# Shaping a minibinder for an Rrf2 regulator

The target is a BadM/Rrf2 family transcriptional regulator from Spirochaetota. The site of interest combines helices from both ends of its chain with neighbouring loops.

Target sequence: MDRIVAVSDTVNAGIHALALAEANGGSISAREAAERLQVSPSYLAKIMQKLAIKGLLTPTRGLGGGYALTKPAEQISCLEVLTLLEGDLPRRECLFAKAVCRTGTCALRTFCADTEKRLRTALETITVAAVARSF

Starting minibinder, 76 residues: GKEERRKELKAFIRALIEEVEEREGEPPSRVYAMWAGVMFQNLVEFAKEEGLLDEEIERLLEELAELVERERRRLQ

In silico complex, binder last:
């Protein structure tokens, strides 16, 4: 399904897991994060493992496991998390892909281009620390 | 022309309203609420700058504004 809002469930979960680690003093287990986010523990564990492979989290030793942030949450933008998890944000001329306009020409082209630029800027500006403050 | 652009804009806003309405079945998300707010703000600016506002578009934008605000309130 082509969504108008381009942030996937995976990226959303990843951003919030990092934010929960920050709110929890710099680290959190996948189980605790999954409970707080009301998602499957196995689903979130895979996301947190990927974030660890990409260098934003590092596993902690001990029973129960867990992950710690590798750098200050103020230095982690939402755009960085999206890029690490799913690659660069798609550069599309239409936010609907082809759901609304079928002719290849769209009267909303300027709006779509401007909106994509603004959303990229917002994702670049909003940090994991800012998200963490809402917990 | 402007009338065709208004038709496209109305279709877009209706699709966006439907998508935001469906968020009631999803957990609250700060990233989604931010995204929806940016979409709404830019849509209002676009409609004004391009001279596309009419009564129906204003009504649709008011409906969307209420839904976007609902998403923001769900974070609290």
């Amino acid at each position: 399904m082509d969504r108008i809002v381009a942030v996937s469930d995976t990226v959303n979960a990843g951003i919030h897991a990092l934010a929960l680690a920050e709110a929890n003093g710099g680290s959190i287990s996948a189980r605790e994060a999954a409970e707080r986010l009301q998602v499957s523990p196995s689903y979130l564990a895979k996301i947190m493992q990927k974030l660890a492979i990409k260098g934003l989290l590092t596993p902690t030793r001990g029973l129960g496991g867990g992950y710690a942030l590798t750098k200050p949450a103020e230095q982690i933008s939402c755009l960085e998390v999206l890029t690490l998890l799913e690659g660069d944000l798609p550069r599309r001329e239409c936010l609907f892909a082809k759901a609304v306009c079928r002719t290849g020409t769209c009267a909303l082209r300027t709006f779509c281009a401007d909106t994509e630029k603004r959303l990229r800027t917002a994702l670049e500006t909003i940090t994991v620390a800012a998200v963490a403050r809402s917990f | 022309g402007k009338e065709e652009r208004r038709k496209e804009l109305k279709a877009f806003i209706r699709a966006l309203i439907e998508e935001v309405e469906e968020r009631e079945g999803e957990p609250p998300s700060r990233v989604y609420a931010m995204w929806a707010g940016v979409m709404f703000q830019n849509l209002v600016e676009f409609a004004k700058e391009e001279g596309l506002l009419d009564e129906e578009i204003e009504r649709l934008l008011e409906e969307l504004a209420e839904l976007v605000e609902r998403e923001r309130r769900r974070l609290q």

Every structure and change in binding here is computed, not measured. The starting design has no reliable predicted pose. Each round makes substitutions in the running best binder, and only improvements carry forward.

## Round 1: Loop and helix 2

Problem: Are serine 29 to asparagine, arginine 30 to methionine and methionine 34 to leucine an upgrade or a downgrade?

Solution: A predicted upgrade, and all are kept. A defined pose emerges, with loop residue Asn29 hydrogen-bonding to target Asp9. On helix 2, Met30 meets target Ile15, His16 and Val131, while Leu34 meets a nonpolar patch around target Leu123. The chemistry looks complementary, but no substitution earns sole credit.

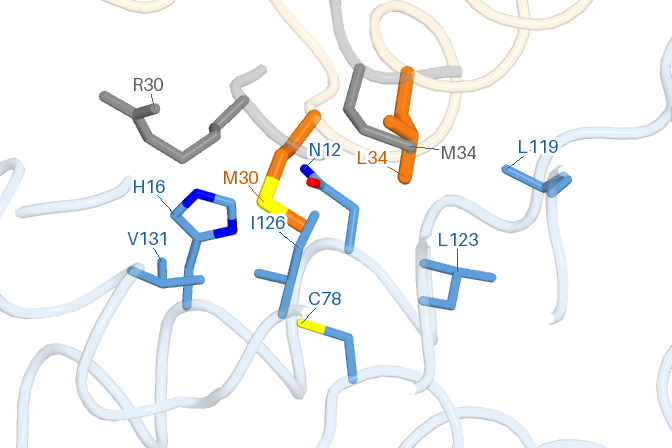
Arginine 30 to methionine and methionine 34 to leucine (old gray, new orange), with target His16, Leu123 and Val131 in blue. Each close-up shows one of several predicted models, with close polar atoms joined by dashes; the text follows the consensus of the predictions, so the two can differ.

## Round 2: Position 43

Problem: Verdict on leucine 43 to threonine?

Solution: Detrimental in the model. Both side chains reach target Phe111 from helix 2, but smaller, polar threonine probably suits the ring less well.

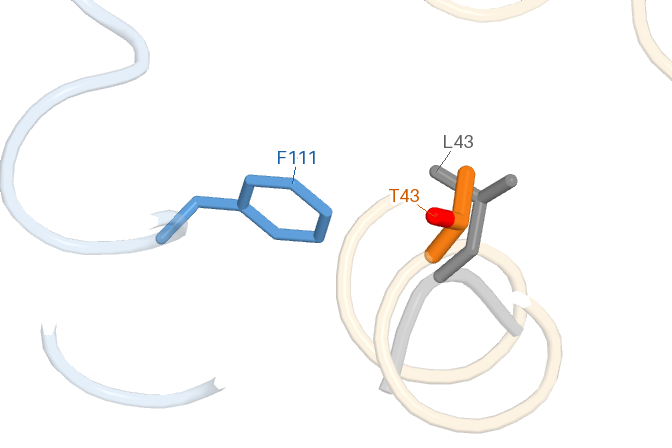
Leucine 43 to threonine, beside target Phe111.

## Round 3: Position 39

Problem: Does methionine 39 to valine weaken binding?

Solution: No, predicted binding looks about the same, so methionine stays. It rests against target Phe111 and Thr115, which valine only grazes, suggesting that this packing adds little.

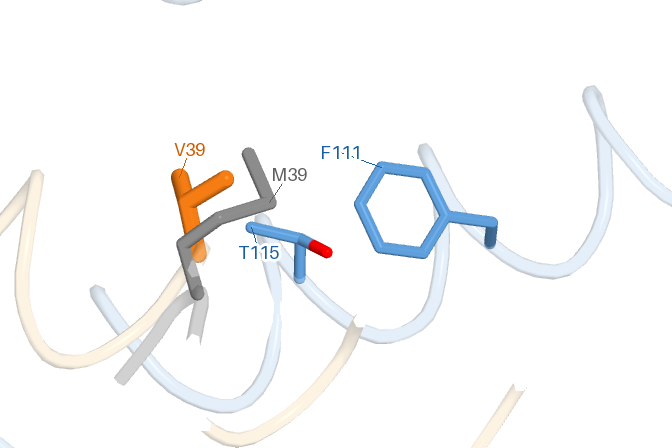
Methionine 39 to valine, with target Phe111 and Thr115.

## Round 4: Position 16

Problem: Does leucine 16 to proline leave the target bound more firmly?

Solution: No, far less firmly, by prediction. Leucine touches target Ile4, whereas the variant has no dependable pose. Proline lacks a backbone hydrogen-bond donor and likely disrupts helix 1.

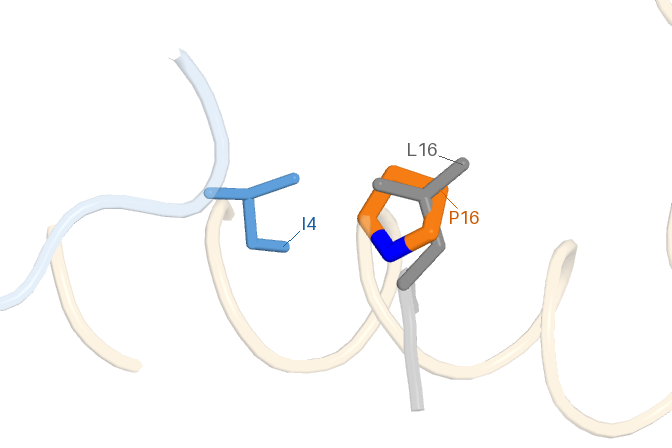
Leucine 16 to proline, with target Ile4.

## Round 5: Both helices

Problem: Are leucine 16 to alanine, glutamate 19 to leucine and methionine 30 to phenylalanine an upgrade or a downgrade?

Solution: A large predicted upgrade, giving a new running best. Positions 16 and 19 leave target Ile4 for Phe96, and binder Arg23 escapes the like charge of target Arg3. Position 30 trades target Val131 for Ile126. Helix 1 may now sit more comfortably, though this round cannot separate the substitutions.

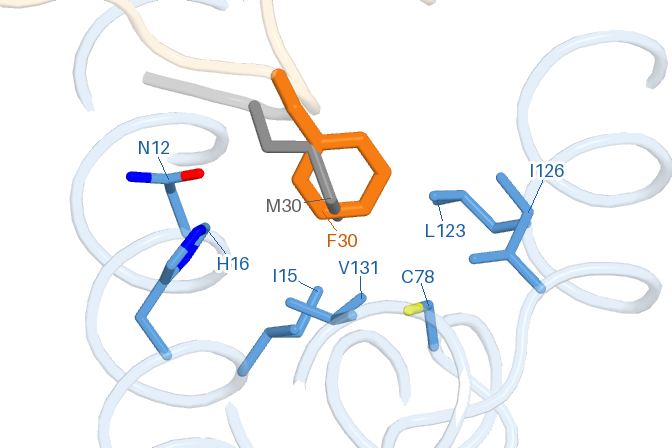
Methionine 30 to phenylalanine, among target Ile15, Ile126 and Val131.

## Round 6: Helix 1 and loop

Problem: Verdict on phenylalanine 12 to histidine, alanine 15 to proline and proline 28 to serine?

Solution: Strongly detrimental in the model, with no clear pose. Binder Phe12 normally nestles among target Phe96, Val100, Leu108 and Phe111, while the other two barely reach the target. Either polar histidine or a helix-breaking proline could be responsible.

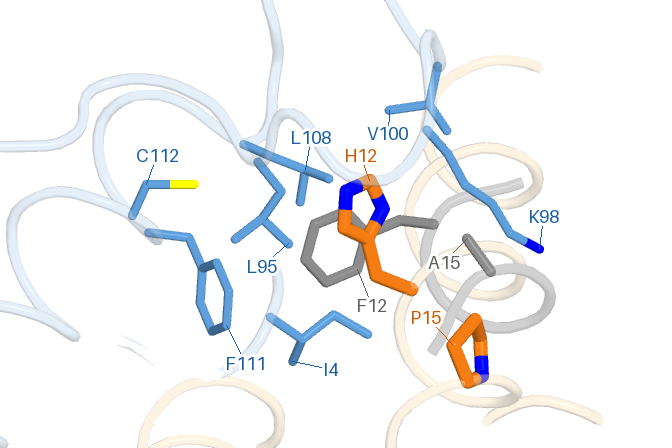
Phenylalanine 12 to histidine and alanine 15 to proline, with target Val100, Leu108 and Phe111.

## Round 7: Loop and helix 2

Problem: Do asparagine 29 to phenylalanine, tyrosine 32 to aspartate and glutamate 45 to arginine weaken binding?

Solution: Yes, predicted binding falls sharply. Position 29 loses hydrogen bonds to target Ser8 and Asp9, and position 45 turns a salt bridge with target Arg118 into a like-charge pairing. Binder Asp32 gains a hydrogen bond to target Asn12, apparently too little compensation.

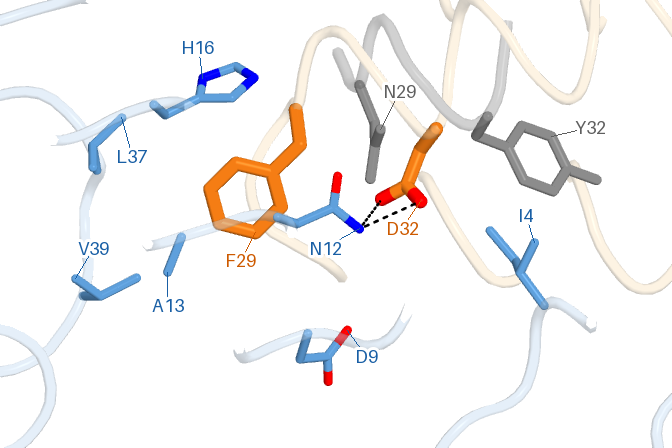
Asparagine 29 to phenylalanine and tyrosine 32 to aspartate, with target Asp9, Asn12 and His16.

## Round 8: Both helices

Problem: Do phenylalanine 12 to histidine, phenylalanine 30 to methionine and glutamate 45 to tyrosine hold the target more firmly?

Solution: No, far less firmly in the model, and the pose becomes uncertain. Losing binder Phe12's nonpolar packing or the salt bridge to target Arg118 could explain it.

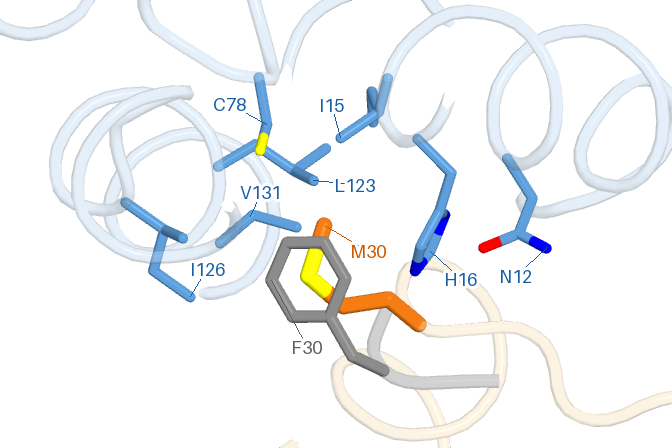
Phenylalanine 30 to methionine, near target Asn12, Ile15 and His16.

## Round 9: Both helices

Problem: Are alanine 16 to valine, arginine 23 to glutamate and leucine 43 to tyrosine an upgrade or a downgrade?

Solution: A steep predicted downgrade, without a settled pose. Binder Arg23 forms a salt bridge with target Asp9, which glutamate would likely repel. The other substitutions may crowd target Phe96 and Phe111.

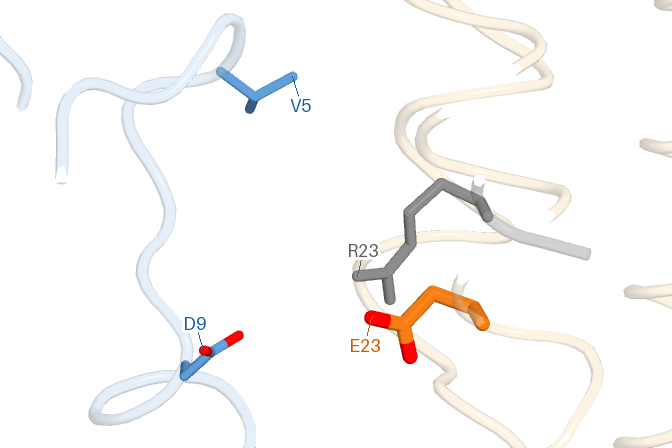
Arginine 23 to glutamate, with target Val5 and Asp9.

## Round 10: Position 31

Problem: Verdict on valine 31 to leucine?

Solution: Highly detrimental, by prediction. Leucine reaches target Val7 and Ile15, but binder Arg23 loses its salt bridge and binder Asn29 its bond to target Ser8. Extra bulk early in helix 2 seems to displace its neighbours.

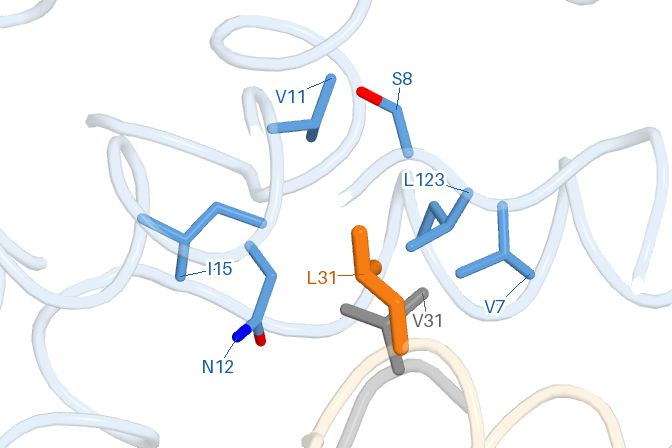
Valine 31 to leucine, among target Val7, Ser8, Val11 and Ile15.

## Round 11: Helices and loop

Problem: Do leucine 19 to alanine, asparagine 29 to serine and phenylalanine 30 to tyrosine weaken binding?

Solution: Yes, severely in the model, which cannot place the binder reliably. The shorter side chains may fall short of target Phe96 and Asp9, while tyrosine adds a hydroxyl near nonpolar target Ile15 and Ile126.

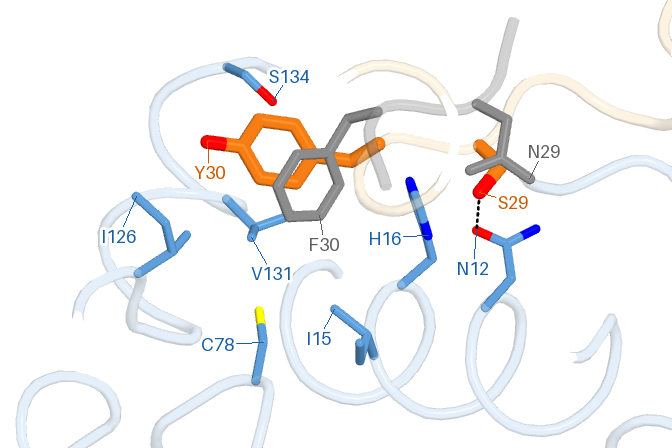
Phenylalanine 30 to tyrosine and asparagine 29 to serine, with target Asn12, Ile15 and Ile126.

## Round 12: Position 32

Problem: Does tyrosine 32 to asparagine leave the target bound more firmly?

Solution: No, the predicted hold is far weaker. Tyrosine leans on target Ser8, whereas asparagine merely brushes target Val7. The polar links lost in round 10 break again, suggesting a similar displacement.

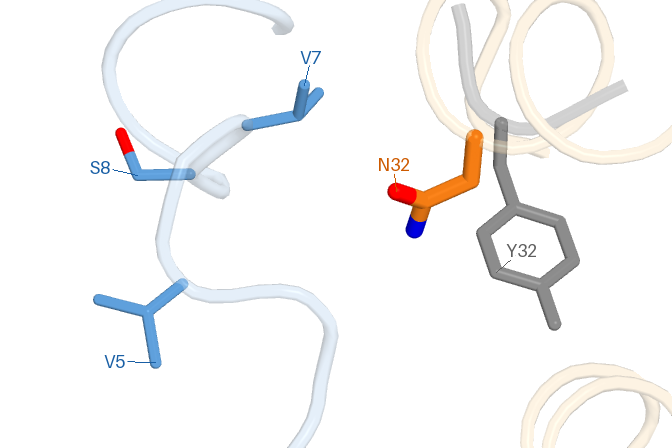
Tyrosine 32 to asparagine, near target Val5, Val7 and Ser8.

## Round 13: Position 30

Problem: Is phenylalanine 30 to methionine, alone, an upgrade or a downgrade?

Solution: A predicted upgrade, and it is kept. Methionine preserves the backbone hydrogen bond to target Asn12 and contact with target Ile15, while binder Val38 takes over target Leu119 from binder Leu34. A flexible chain may let helix 2 settle better. Round 5's gain therefore probably comes from its helix 1 substitutions.

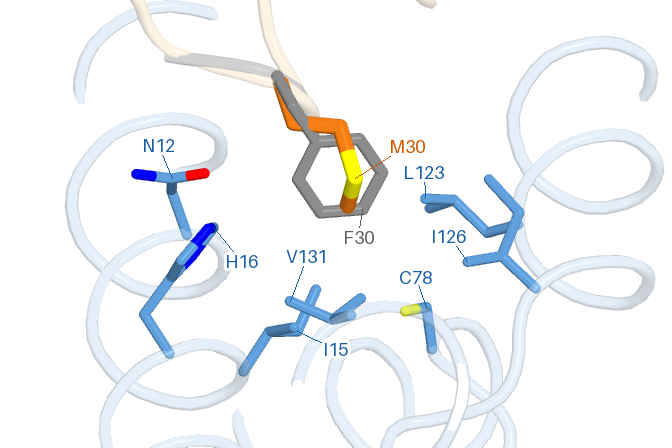
Phenylalanine 30 to methionine, with target Asn12, Ile15 and Leu123.

## Round 14: Position 23

Problem: Verdict on arginine 23 to glutamine?

Solution: Very detrimental in the model. Neutral glutamine forfeits the salt bridge to target Asp9 and only skims target Arg3, while some helix 2 contacts shift. Positive charge appears important here.

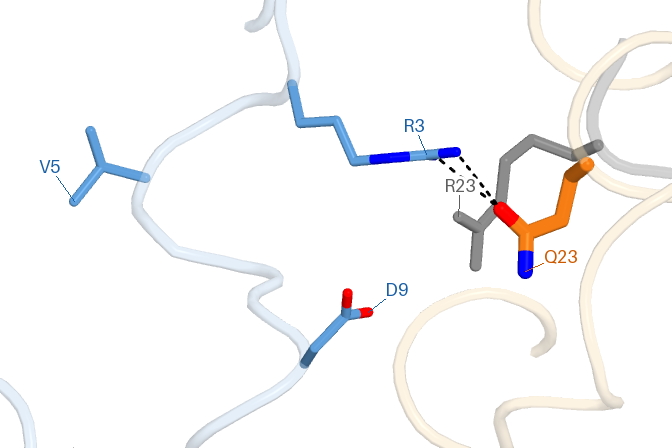
Arginine 23 to glutamine, with target Arg3, Val5 and Asp9.

## Round 15: Loop and helix 2

Problem: Do asparagine 29 to histidine, valine 38 to tryptophan and leucine 43 to isoleucine weaken binding?

Solution: Yes, greatly, by prediction, and no convincing pose remains. Histidine may miss asparagine's hydrogen bonds, tryptophan may overfill the space by target Arg118 and Leu119, and isoleucine changes the shape facing target Phe111.

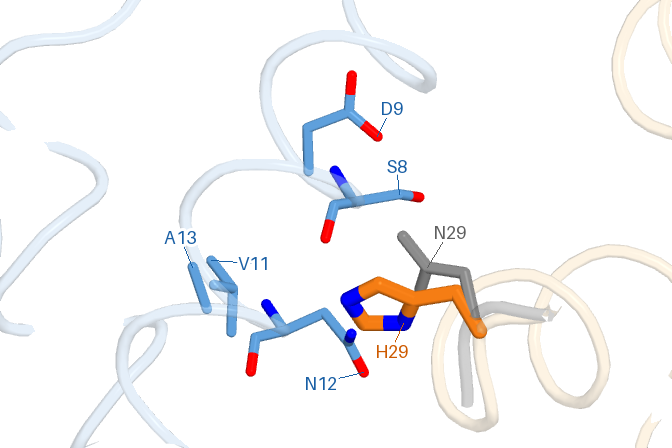
Asparagine 29 to histidine, laid onto the earlier design's pose, with target Ser8, Asp9 and Asn12.

## Round 16: Helix 2

Problem: Do methionine 30 to tyrosine, valine 38 to glutamine and leucine 43 to isoleucine hold the target more firmly?

Solution: No, far less firmly in the model, with no trustworthy pose. Polar groups plausibly fit poorly against target Ile15 and Leu119, though isoleucine may also contribute.

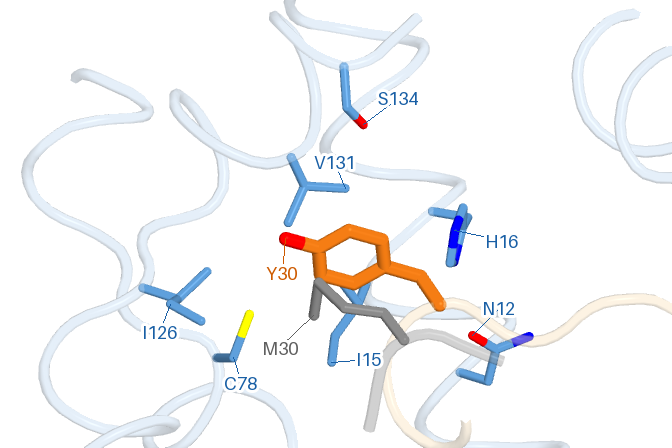
Methionine 30 to tyrosine, among target Ile15, His16 and Val131.

## Round 17: Position 19

Problem: Is leucine 19 to phenylalanine an upgrade or a downgrade?

Solution: A large predicted downgrade. Both residues touch target Phe96, but binder Tyr32 and Val38 lose their packing against target Ser8 and Leu119. These changes do not fully explain the drop.

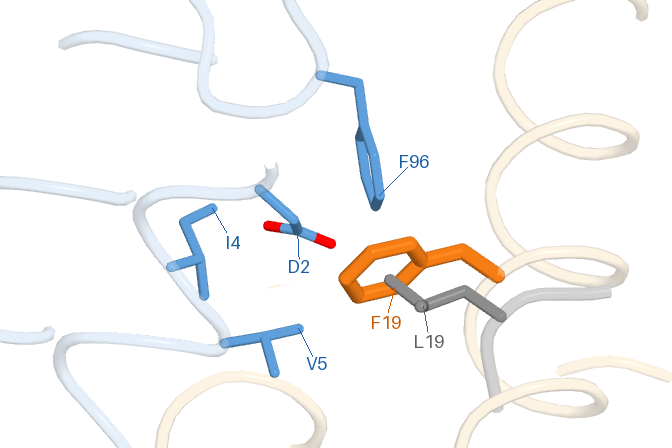
Leucine 19 to phenylalanine, near target Ile4 and Phe96.

## Round 18: Position 12

Problem: Verdict on phenylalanine 12 to tyrosine?

Solution: Beneficial in the model, and it carries forward. By now, binder Phe12 contacts only target Phe96 and Phe111. Tyrosine also reaches target Val100 and Leu108, and binder Ala15 closes on target Phe96. With no new hydrogen bond evident, fuller packing is the likely reason.

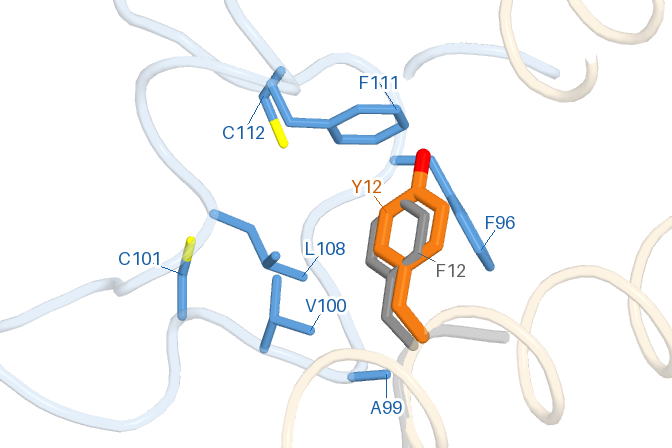
Phenylalanine 12 to tyrosine, among target Phe96, Val100, Leu108 and Phe111.

## Round 19: Both helices

Problem: Do tyrosine 12 to glutamate, tyrosine 32 to glycine and phenylalanine 46 to tryptophan weaken binding?

Solution: Yes, predicted binding drops steeply and the pose is unresolved. Glutamate puts charge at a nonpolar pocket, glycine may loosen helix 2, and tryptophan may crowd target Leu108 and Phe111.

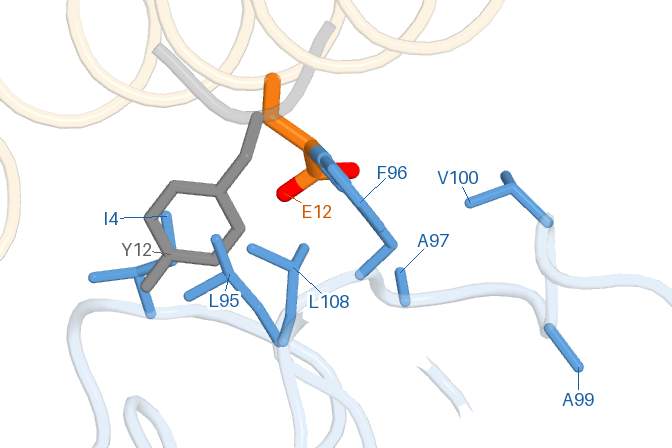
Tyrosine 12 to glutamate, with target Phe96, Val100 and Leu108.

## What this target wants

The overall best comes from round 18, with a confidently modelled interface and far better predicted binding than the start. It carries the new residues Tyr12, Ala16, Leu19, Asn29, Met30 and Leu34.

Final sequence: GKEERRKELKAYIRAAIELVEEREGEPPNMVYALWAGVMFQNLVEFAKEEGLLDEEIERLLEELAELVERERRRLQ

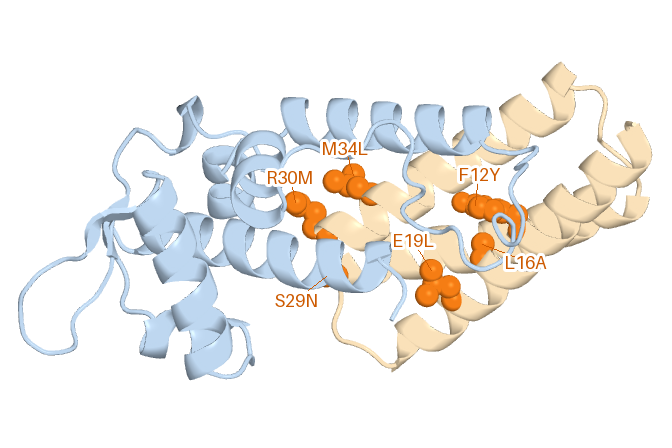
The final complex, with the target pale blue, the binder pale orange and side chains that differ from the start as orange spheres.

The predictions favor an aromatic ring at binder position 12, tyrosine over phenylalanine, between target Phe96 and Phe111. They also favor well-sized nonpolar binder residues: Leu19 against target Phe96, Met30 against target Ile15, Val31 against target Val11, and Leu43 against target Phe111.

Around that packing, the favored design pairs binder Arg23 and Asn29 with target Asp9, and binder Glu45 with target Arg118. Binder Trp35 spans target Ile4, Phe96 and Leu119, while binder Asn42 hydrogen-bonds to target Asp114, Thr115 and Arg118, although neither position is tested.

The predictions disfavor proline within helix 1, extra bulk at 19 or 31, losing the positive charge at 23, and small polar replacements for binder Tyr32 or Leu43.